Substitutions in a minibinder against a bacterial pyridoxamine 5'-phosphate oxidase N-terminal domain-containing protein

The starting design is a helical minibinder of 89 residues that rests on its target, a bacterial pyridoxamine 5'-phosphate oxidase N-terminal domain-containing protein, mainly through helices 2 and 5. Every structure and binding outcome here is a computed prediction, and none has been measured.

Target: MELSPEKIQSILEKEKLLFLGTTNGKYPDNSAVCFAYDENLHLYFGSYSDTLKCKNILQNPYVAVSVGTLQVHGIAKVVQYGSEEYKNKRSIYDKRFPQYASAFEKVNNELYEIFPLVFWNYNPSLGEMNRDELIIDLEYYKSISPYKFHKYDER

Starting design: SEYRTEDELRKVVRNYFKDLGLSEDSEDLLVAILKNFPADVVRELENMTIEGFLKYLMRYFRDSDSIVFFARELLKRARAKGLAGRKGR

In silico complex, binder last:
């Protein structure tokens, strides 16, 4: 079934932690980060650029995310310091985490934006293995959807 | 597994840090962090000093820049107020 943006927003609003999966194709990383989101369902987090998750993103921007029951695949990018875009997106993050705002005074603590490609949310009311989904990038979805979940013989 | 509700965790946080002057945003973040722990682990953490608790968070979440930063800033505040060695209730 189709996952509504309103349902996604309600899940994101309830949660403060995002569990971020990254890889450079060889070395995986998984960690919790404090996240914000905007009306377009882009996600934001702050991180020191010299950490493994950020090094992985530099080499491979595709990331996997979980927030509560929500799963997201996306592309992570640094928001360029000193731009008008940076000011606007920092205000989104700082509104949610004013206690973290001073951390961005350090040069290597950067703001990252995750551009969603696909959202999934588990929906047990529709039987086993059903998921509600919202497809943002159809070509990405087609390339991974045959392998995302096990297919059972229904005959 | 037995986990505390967010309301129960908020009471724990408010009581444990009552003299540190936490903002509502800081309380919310501590609740979000602690809901990842079983109730018996939260009970053990309640019996630590404020310094011990915050150092535990820094070790447990050592790969989370924002949680480590948050815990370090709280510890600085607790030390400045002479509260770092105080046990929670």
């Amino acid at each position: 079934m189709e996952l509504s943006p309103e349902k996604i927003q309600s899940i994101l609003e309830k949660e403060k932690l995002l569990f971020l999966g990254t890889t450079n194709g060889k070395y995986p990383d998984n960690s919790a980060v404090c996240f914000a989101y905007d009306e377009n369902l882009h996600l934001y987090f702050g991180s020191y650029s010299d950490t493994l998750k950020c090094k992985n993103i530099l080499q491979n921007p595709y990331v996997a995310v979980s927030v509560g029951t929500l799963q997201v695949h996306g592309i992570a990018k640094v928001v360029q310091y000193g731009s008008e875009e940076y000011k606007n997106k920092r205000s989104i993050y700082d509104k949610r985490f004013p206690q973290y705002a001073s951390a961005f005074e350090k040069v290597n603590n950067e703001l990252y934006e995750i551009f969603p490609l696909v959202f999934w949310n588990y929906n047990p009311s529709l039987g086993e293995m059903n998921r509600d989904e919202l497809i943002i990038d159809l070509e990405y979805y087609k390339s991974i959807s045959p392998y995302k979940f096990h297919k059972y013989d229904e005959r | 597994s037995e986990y505390r509700t967010e309301d129960e965790l908020r009471k724990v946080v408010r009581n444990y840090f009552k003299d540190l002057g936490l903002s509502e945003d800081s309380e919310d973040l501590l609740v979000a962090i602690l809901k990842n722990f079983p109730a018996d682990v939260v009970r053990e953490l309640e019996n630590m000093t404020i310094e011990g608790f915050l150092k535990y968070l820094m070790r447990y979440f050592r790969d989370s820049d924002s949680i480590v930063f948050f815990a370090r800033e709280l510890l600085k505040r607790a030390r400045a107020k002479g509260l770092a060695g105080r046990k929670g209730r």

Along binder helix 2, D25 lies against target P98 and hydrogen-bonds through its backbone to Q99. Binder L29 and A32 meet target C34 and K16 respectively, and binder K35 forms a salt bridge with target E15. In a binder loop, S64 hydrogen-bonds to the backbone of target A32.

On binder helix 5, D65 hydrogen-bonds to target S47 and the Y48 backbone and pairs with K53. Binder S66 bonds to the target's C34 backbone and touches Y100. Binder I67 meets target L17, binder F69 covers target Y100 and A103, and binder F70 leans on target Q99.

Each mutant is built on and compared with the reference, the best design so far. Substitutions always refer to the binder.

Mutant 1. Carrying S66D+R77K, the binder is predicted to bind far better than the starting design. Like the serine, D66 hydrogen-bonds to the target's C34 backbone and touches C34 and Y100, and it now reaches V33 too. A carboxylate is a strong acceptor for a backbone NH, which may suit this strand. Position 77, also on helix 5, makes no lasting contact as arginine or lysine. S66D is therefore the likelier cause, though it is not tested alone. Both substitutions enter the reference.

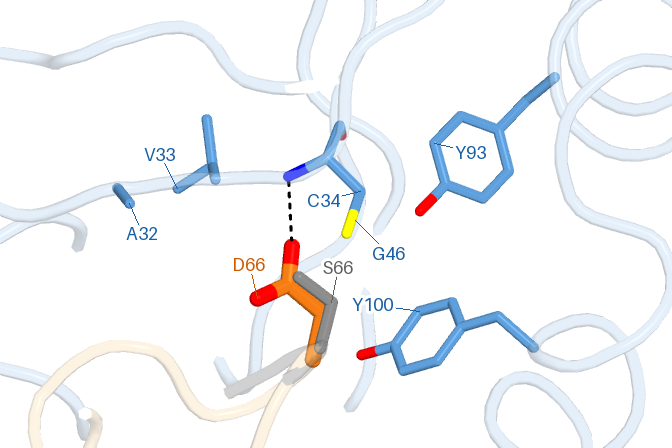
S66D beside target V33, C34 and Y100, with the old side chain gray, the new one orange and target residues blue. These views use one predicted model apiece and draw its polar contacts as dashes; a bond that most other predictions lack is treated as absent in the text.

Mutant 2. Introducing A32V+D65Q sharply lowers the predicted affinity. The mutant cannot be placed reliably on the target, so its contacts are unknown. In the reference, binder D65 engages target S47, Y48, T51 and K53, and a neutral glutamine cannot keep the salt bridge. Valine also adds bulk where binder A32 meets target K16. Either could be responsible, and the reference stays.

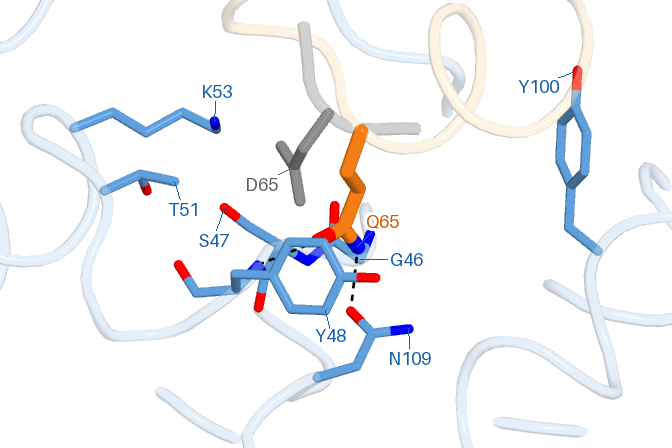
D65Q with target S47, Y48, T51 and K53.

Mutant 3. Following D25Y+S26G, the target is expected to be bound far worse than by the reference, and no dependable complex emerges. Tyrosine puts a large ring where binder D25 sits against target P98. Binder S26 only grazes target Q99, but glycine could loosen helix 2. Neither substitution is kept.

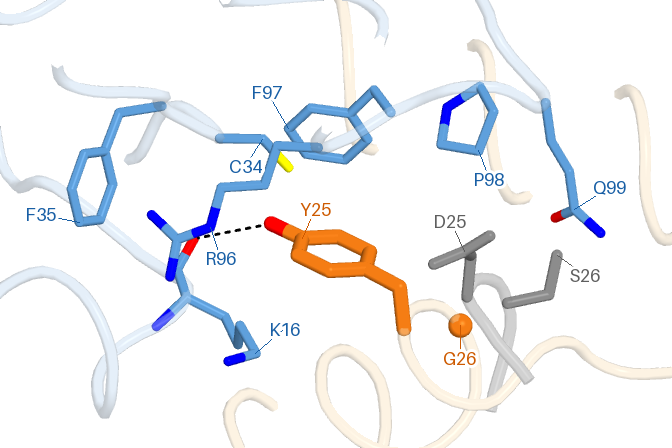
D25Y+S26G near target P98 and Q99.

Mutant 4. The S64A mutant binds much less strongly than the reference in the model. Alanine still touches target A32, but it lacks the hydroxyl that bonds to that residue's backbone. As this is the only substitution, the result suggests that the hydrogen bond is an important anchor for the binder's loop. Serine stays.

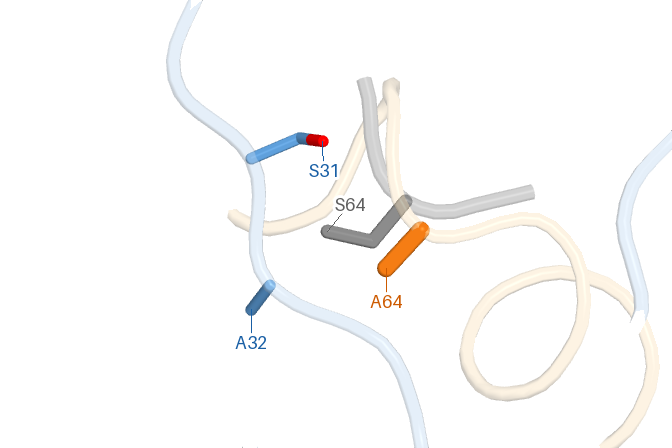
S64A next to target S31 and A32.

Mutant 5. Set against the reference, E6D+D65E shows far inferior predicted binding. E65 keeps the bonds to target S47, Y48 and K53 but loses contact with T51. On helix 1, position 6 gives up a faint touch on target K14. Elsewhere, binder D25 loses its bond to target Q99, while binder D28 settles against target K16. The longer acid may shift the binder, although these modest changes do not fully explain so large a drop. The pair is discarded.

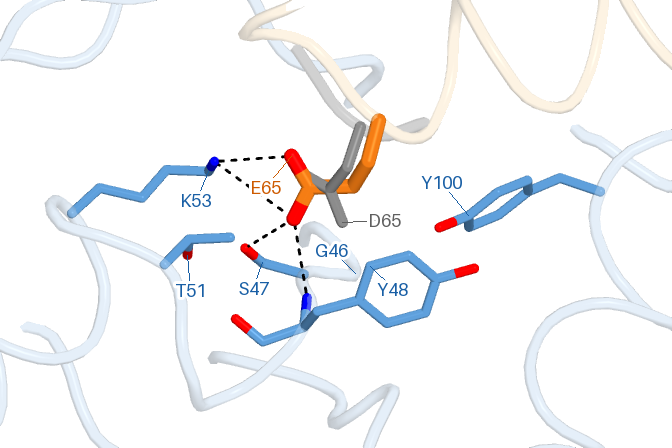
D65E among target S47, Y48, T51 and K53.

Mutant 6. The predicted outcome for E6W+L29F, relative to the reference, is a heavy loss. The binder's position becomes uncertain. Binder L29 normally rests against target C34, where a rigid phenyl ring may not fit, while binder E6 only brushes target K14. Crowding at 29 is plausible but unproven, and the reference is unchanged.

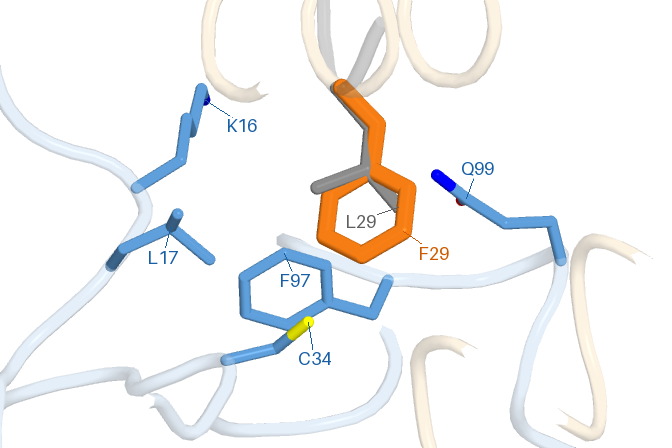
L29F, laid onto the earlier design's pose, near target K16, L17 and C34.

Mutant 7. Carrying F69W, the binder is improved in predicted binding over the reference. Tryptophan covers target Y100 and A103 as phenylalanine does, but with a broader ring. Target Y100 also gains contacts with binder L29 and F70, and a hydrogen bond with the backbone of binder D66. The indole seems to help the binder close around this tyrosine. F69W is carried forward.

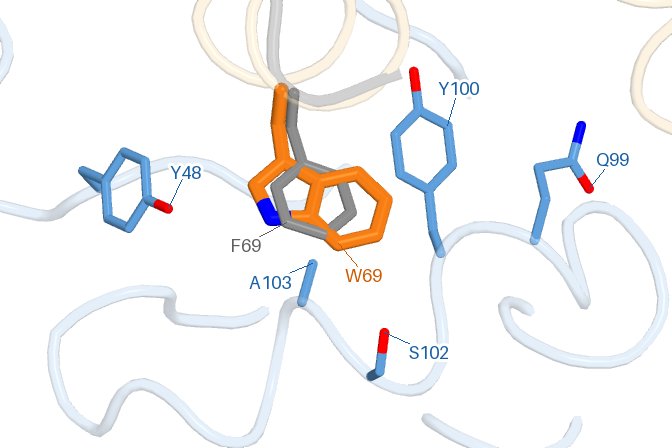
F69W against target Y100 and A103.

Mutant 8. Introducing E2I+V41T raises the predicted affinity. Neither position 2, near the binder's N terminus, nor position 41, on helix 3, holds a contact with the target before or after. Binder I67 regains the contact with target L17 seen in the starting design. Any effect is presumably indirect, and the contacts do not reveal which substitution matters. Both join the reference.

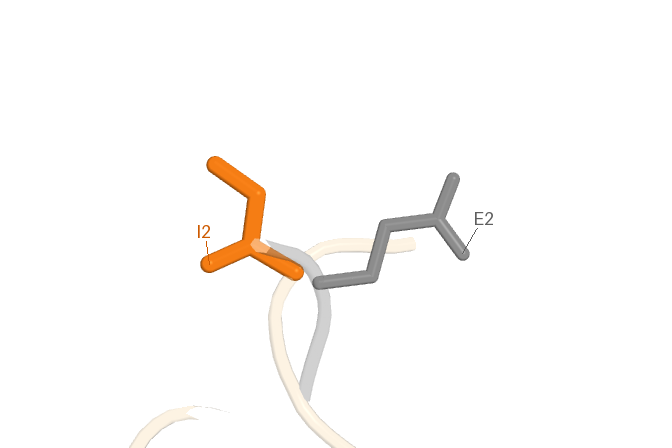
E2I, with no target residue close enough to be drawn.

Mutant 9. With D25L+D28E, the target should be bound far more weakly than by the reference, according to the model. L25 still meets target P98, but the backbone bond to Q99 disappears. E28 loses the aspartate's light touch on target K16, and binder D65 parts from target T51. Larger side chains here may displace helix 2, with effects that reach helix 5. Neither is retained.

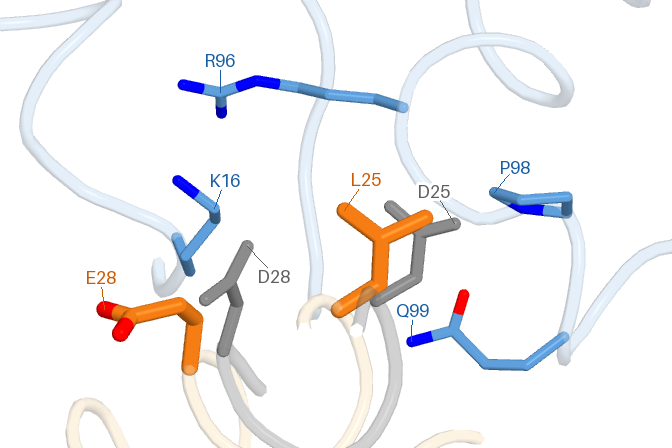
D25L+D28E facing target K16, P98 and Q99.

Mutant 10. The D65S+W69F mutant is computed to bind much less strongly than the reference. S65 keeps the hydrogen bonds to target S47 and Y48 but loses the K53 salt bridge and the T51 contact. F69 still covers target Y100 and A103, though it reverses the favorable substitution of mutant 7. Binder I67 leaves target L17, and binder D63 comes close to the like-charged target D29. Both substitutions probably contribute, and the reference stands.

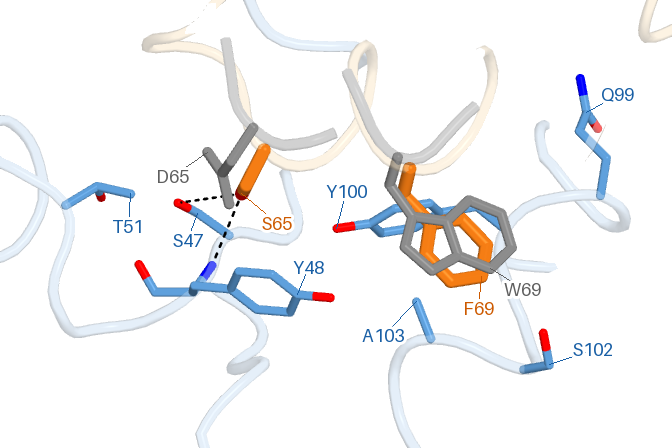
D65S+W69F with target S47, Y48, T51, Y100 and A103.

Mutant 11. Compared with the reference, A32L+I67F proves far inferior in predicted binding. No trustworthy placement is found. Both substitutions enlarge side chains that already touch the target, binder A32 at K16 and binder I67 at L17. Overfilling this stretch is a reasonable guess, and both are dropped.

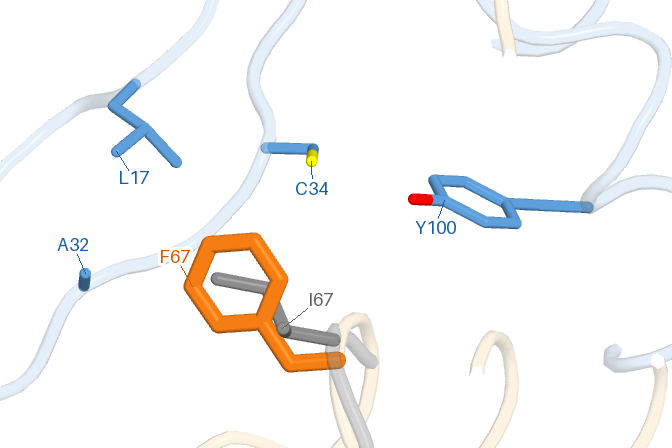
I67F near target L17, A32 and C34.

Mutant 12. For I33M+F70M, the computed outcome is a large loss against the reference. Position 33, on helix 2, skims target L17 either way. M70 keeps the contacts with target Q99 and Y100 and adds C34. Binder D28 gains target K16, but binder D25 loses its bond to target Q99. Flexible methionine may support this region less well than a ring, though the contacts leave the size of the loss unexplained. The reference is retained.

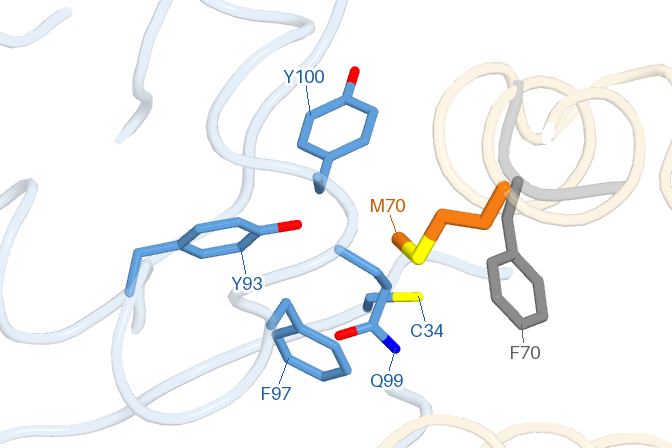
F70M beside target C34, Q99 and Y100.

Mutant 13. Carrying D25G+F61L, the binder is impaired in predicted binding relative to the reference. G25 keeps the backbone bond to target Q99 but has no side chain to lay against P98. On helix 4, L61 no longer reaches target A32 as phenylalanine does, and binder I67 loses target L17. Trimming both side chains appears to thin the interface, so neither change is adopted.

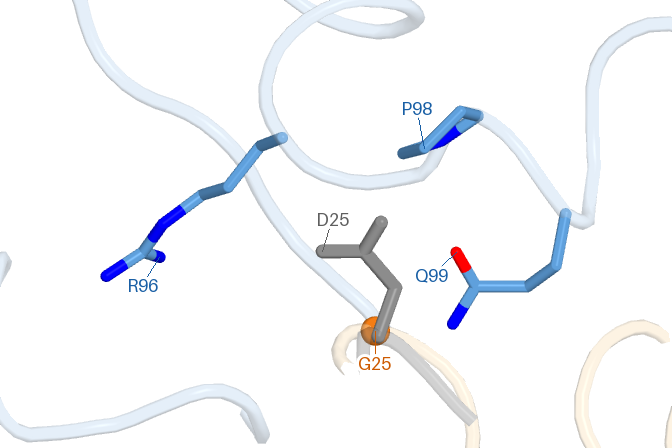
D25G next to target P98 and Q99.

Mutant 14. Introducing I33Q+S64M greatly lowers the predicted affinity and leaves the binding mode unresolved. Methionine lacks the hydroxyl with which binder S64 holds the backbone of target A32, in keeping with mutant 4. Glutamine also puts a polar group in a hydrophobic position near target L17. The pair is set aside.

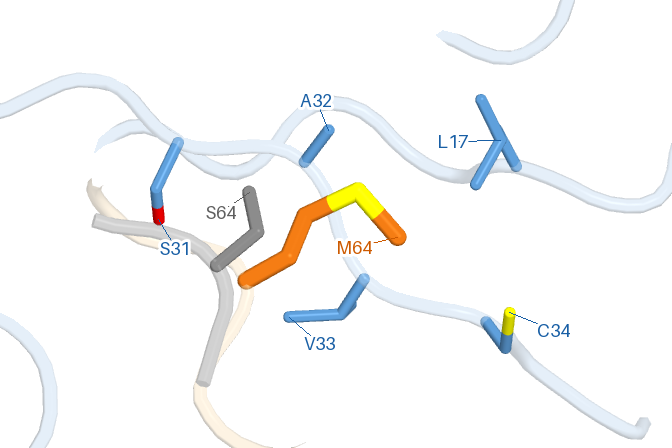
S64M near target S31, A32 and V33.

Mutant 15. Following S64Q+D65N, the target is predicted to be bound far worse than by the reference, with no reliable arrangement of the complex. Glutamine can form hydrogen bonds but may be too long to replace serine at target A32. Asparagine has aspartate's shape without the charge that pairs with target K53. Their effects cannot be separated, and neither is kept.

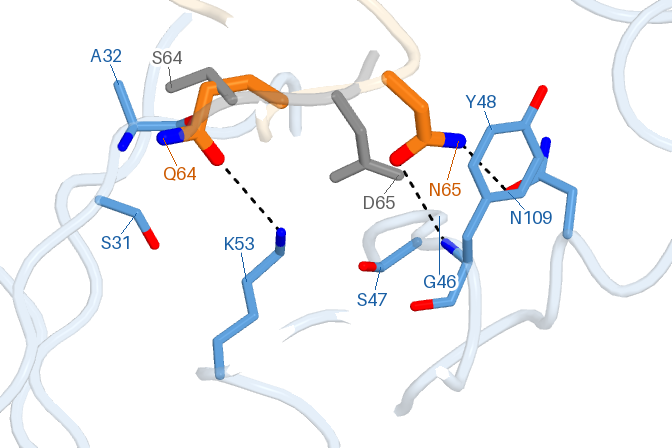
S64Q+D65N with target A32, S47, Y48 and K53.

The best design overall is mutant 8, which carries E2I+V41T+S66D+F69W+R77K. It is predicted to bind far better than the starting design, with a confidently modelled interface.

Final design: SIYRTEDELRKVVRNYFKDLGLSEDSEDLLVAILKNFPADTVRELENMTIEGFLKYLMRYFRDSDDIVWFARELLKKARAKGLAGRKGR

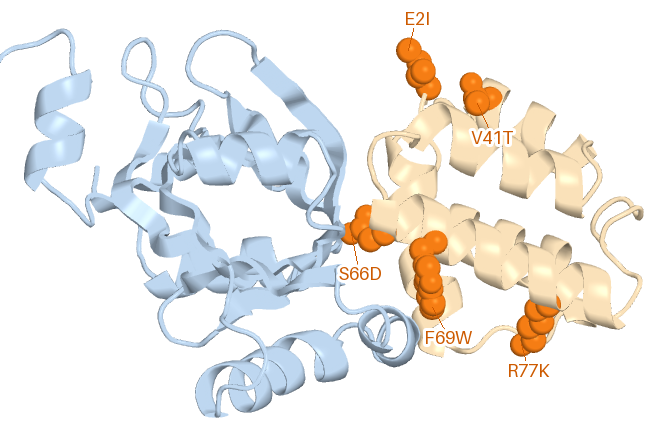
The final complex, with the target pale blue, the binder pale orange and side chains that differ from the start as orange spheres.

For this target, the predictions favor a run of short polar side chains at binder positions 64 to 66. Serine at 64 bonds to the target's A32 backbone, aspartate at 65 engages target S47, Y48 and K53, and aspartate at 66 bonds to the target's C34 backbone. Beside them, the predictions favor hydrophobic cover for target Y100, from tryptophan at 69, phenylalanine at 70 and leucine at 29. The best design also keeps binder D25 at target P98 and Q99, K35 at target E15, F61 at target A32 and I67 at target L17.

The predictions argue against removing the hydroxyl at 64, changing the length or charge of the acid at 65, replacing the aspartate at 25, and adding bulk at binder positions 29, 32 or 67. Only S64A and F69W are tested singly, so the guidance for other positions rests on combined substitutions and modelled contacts.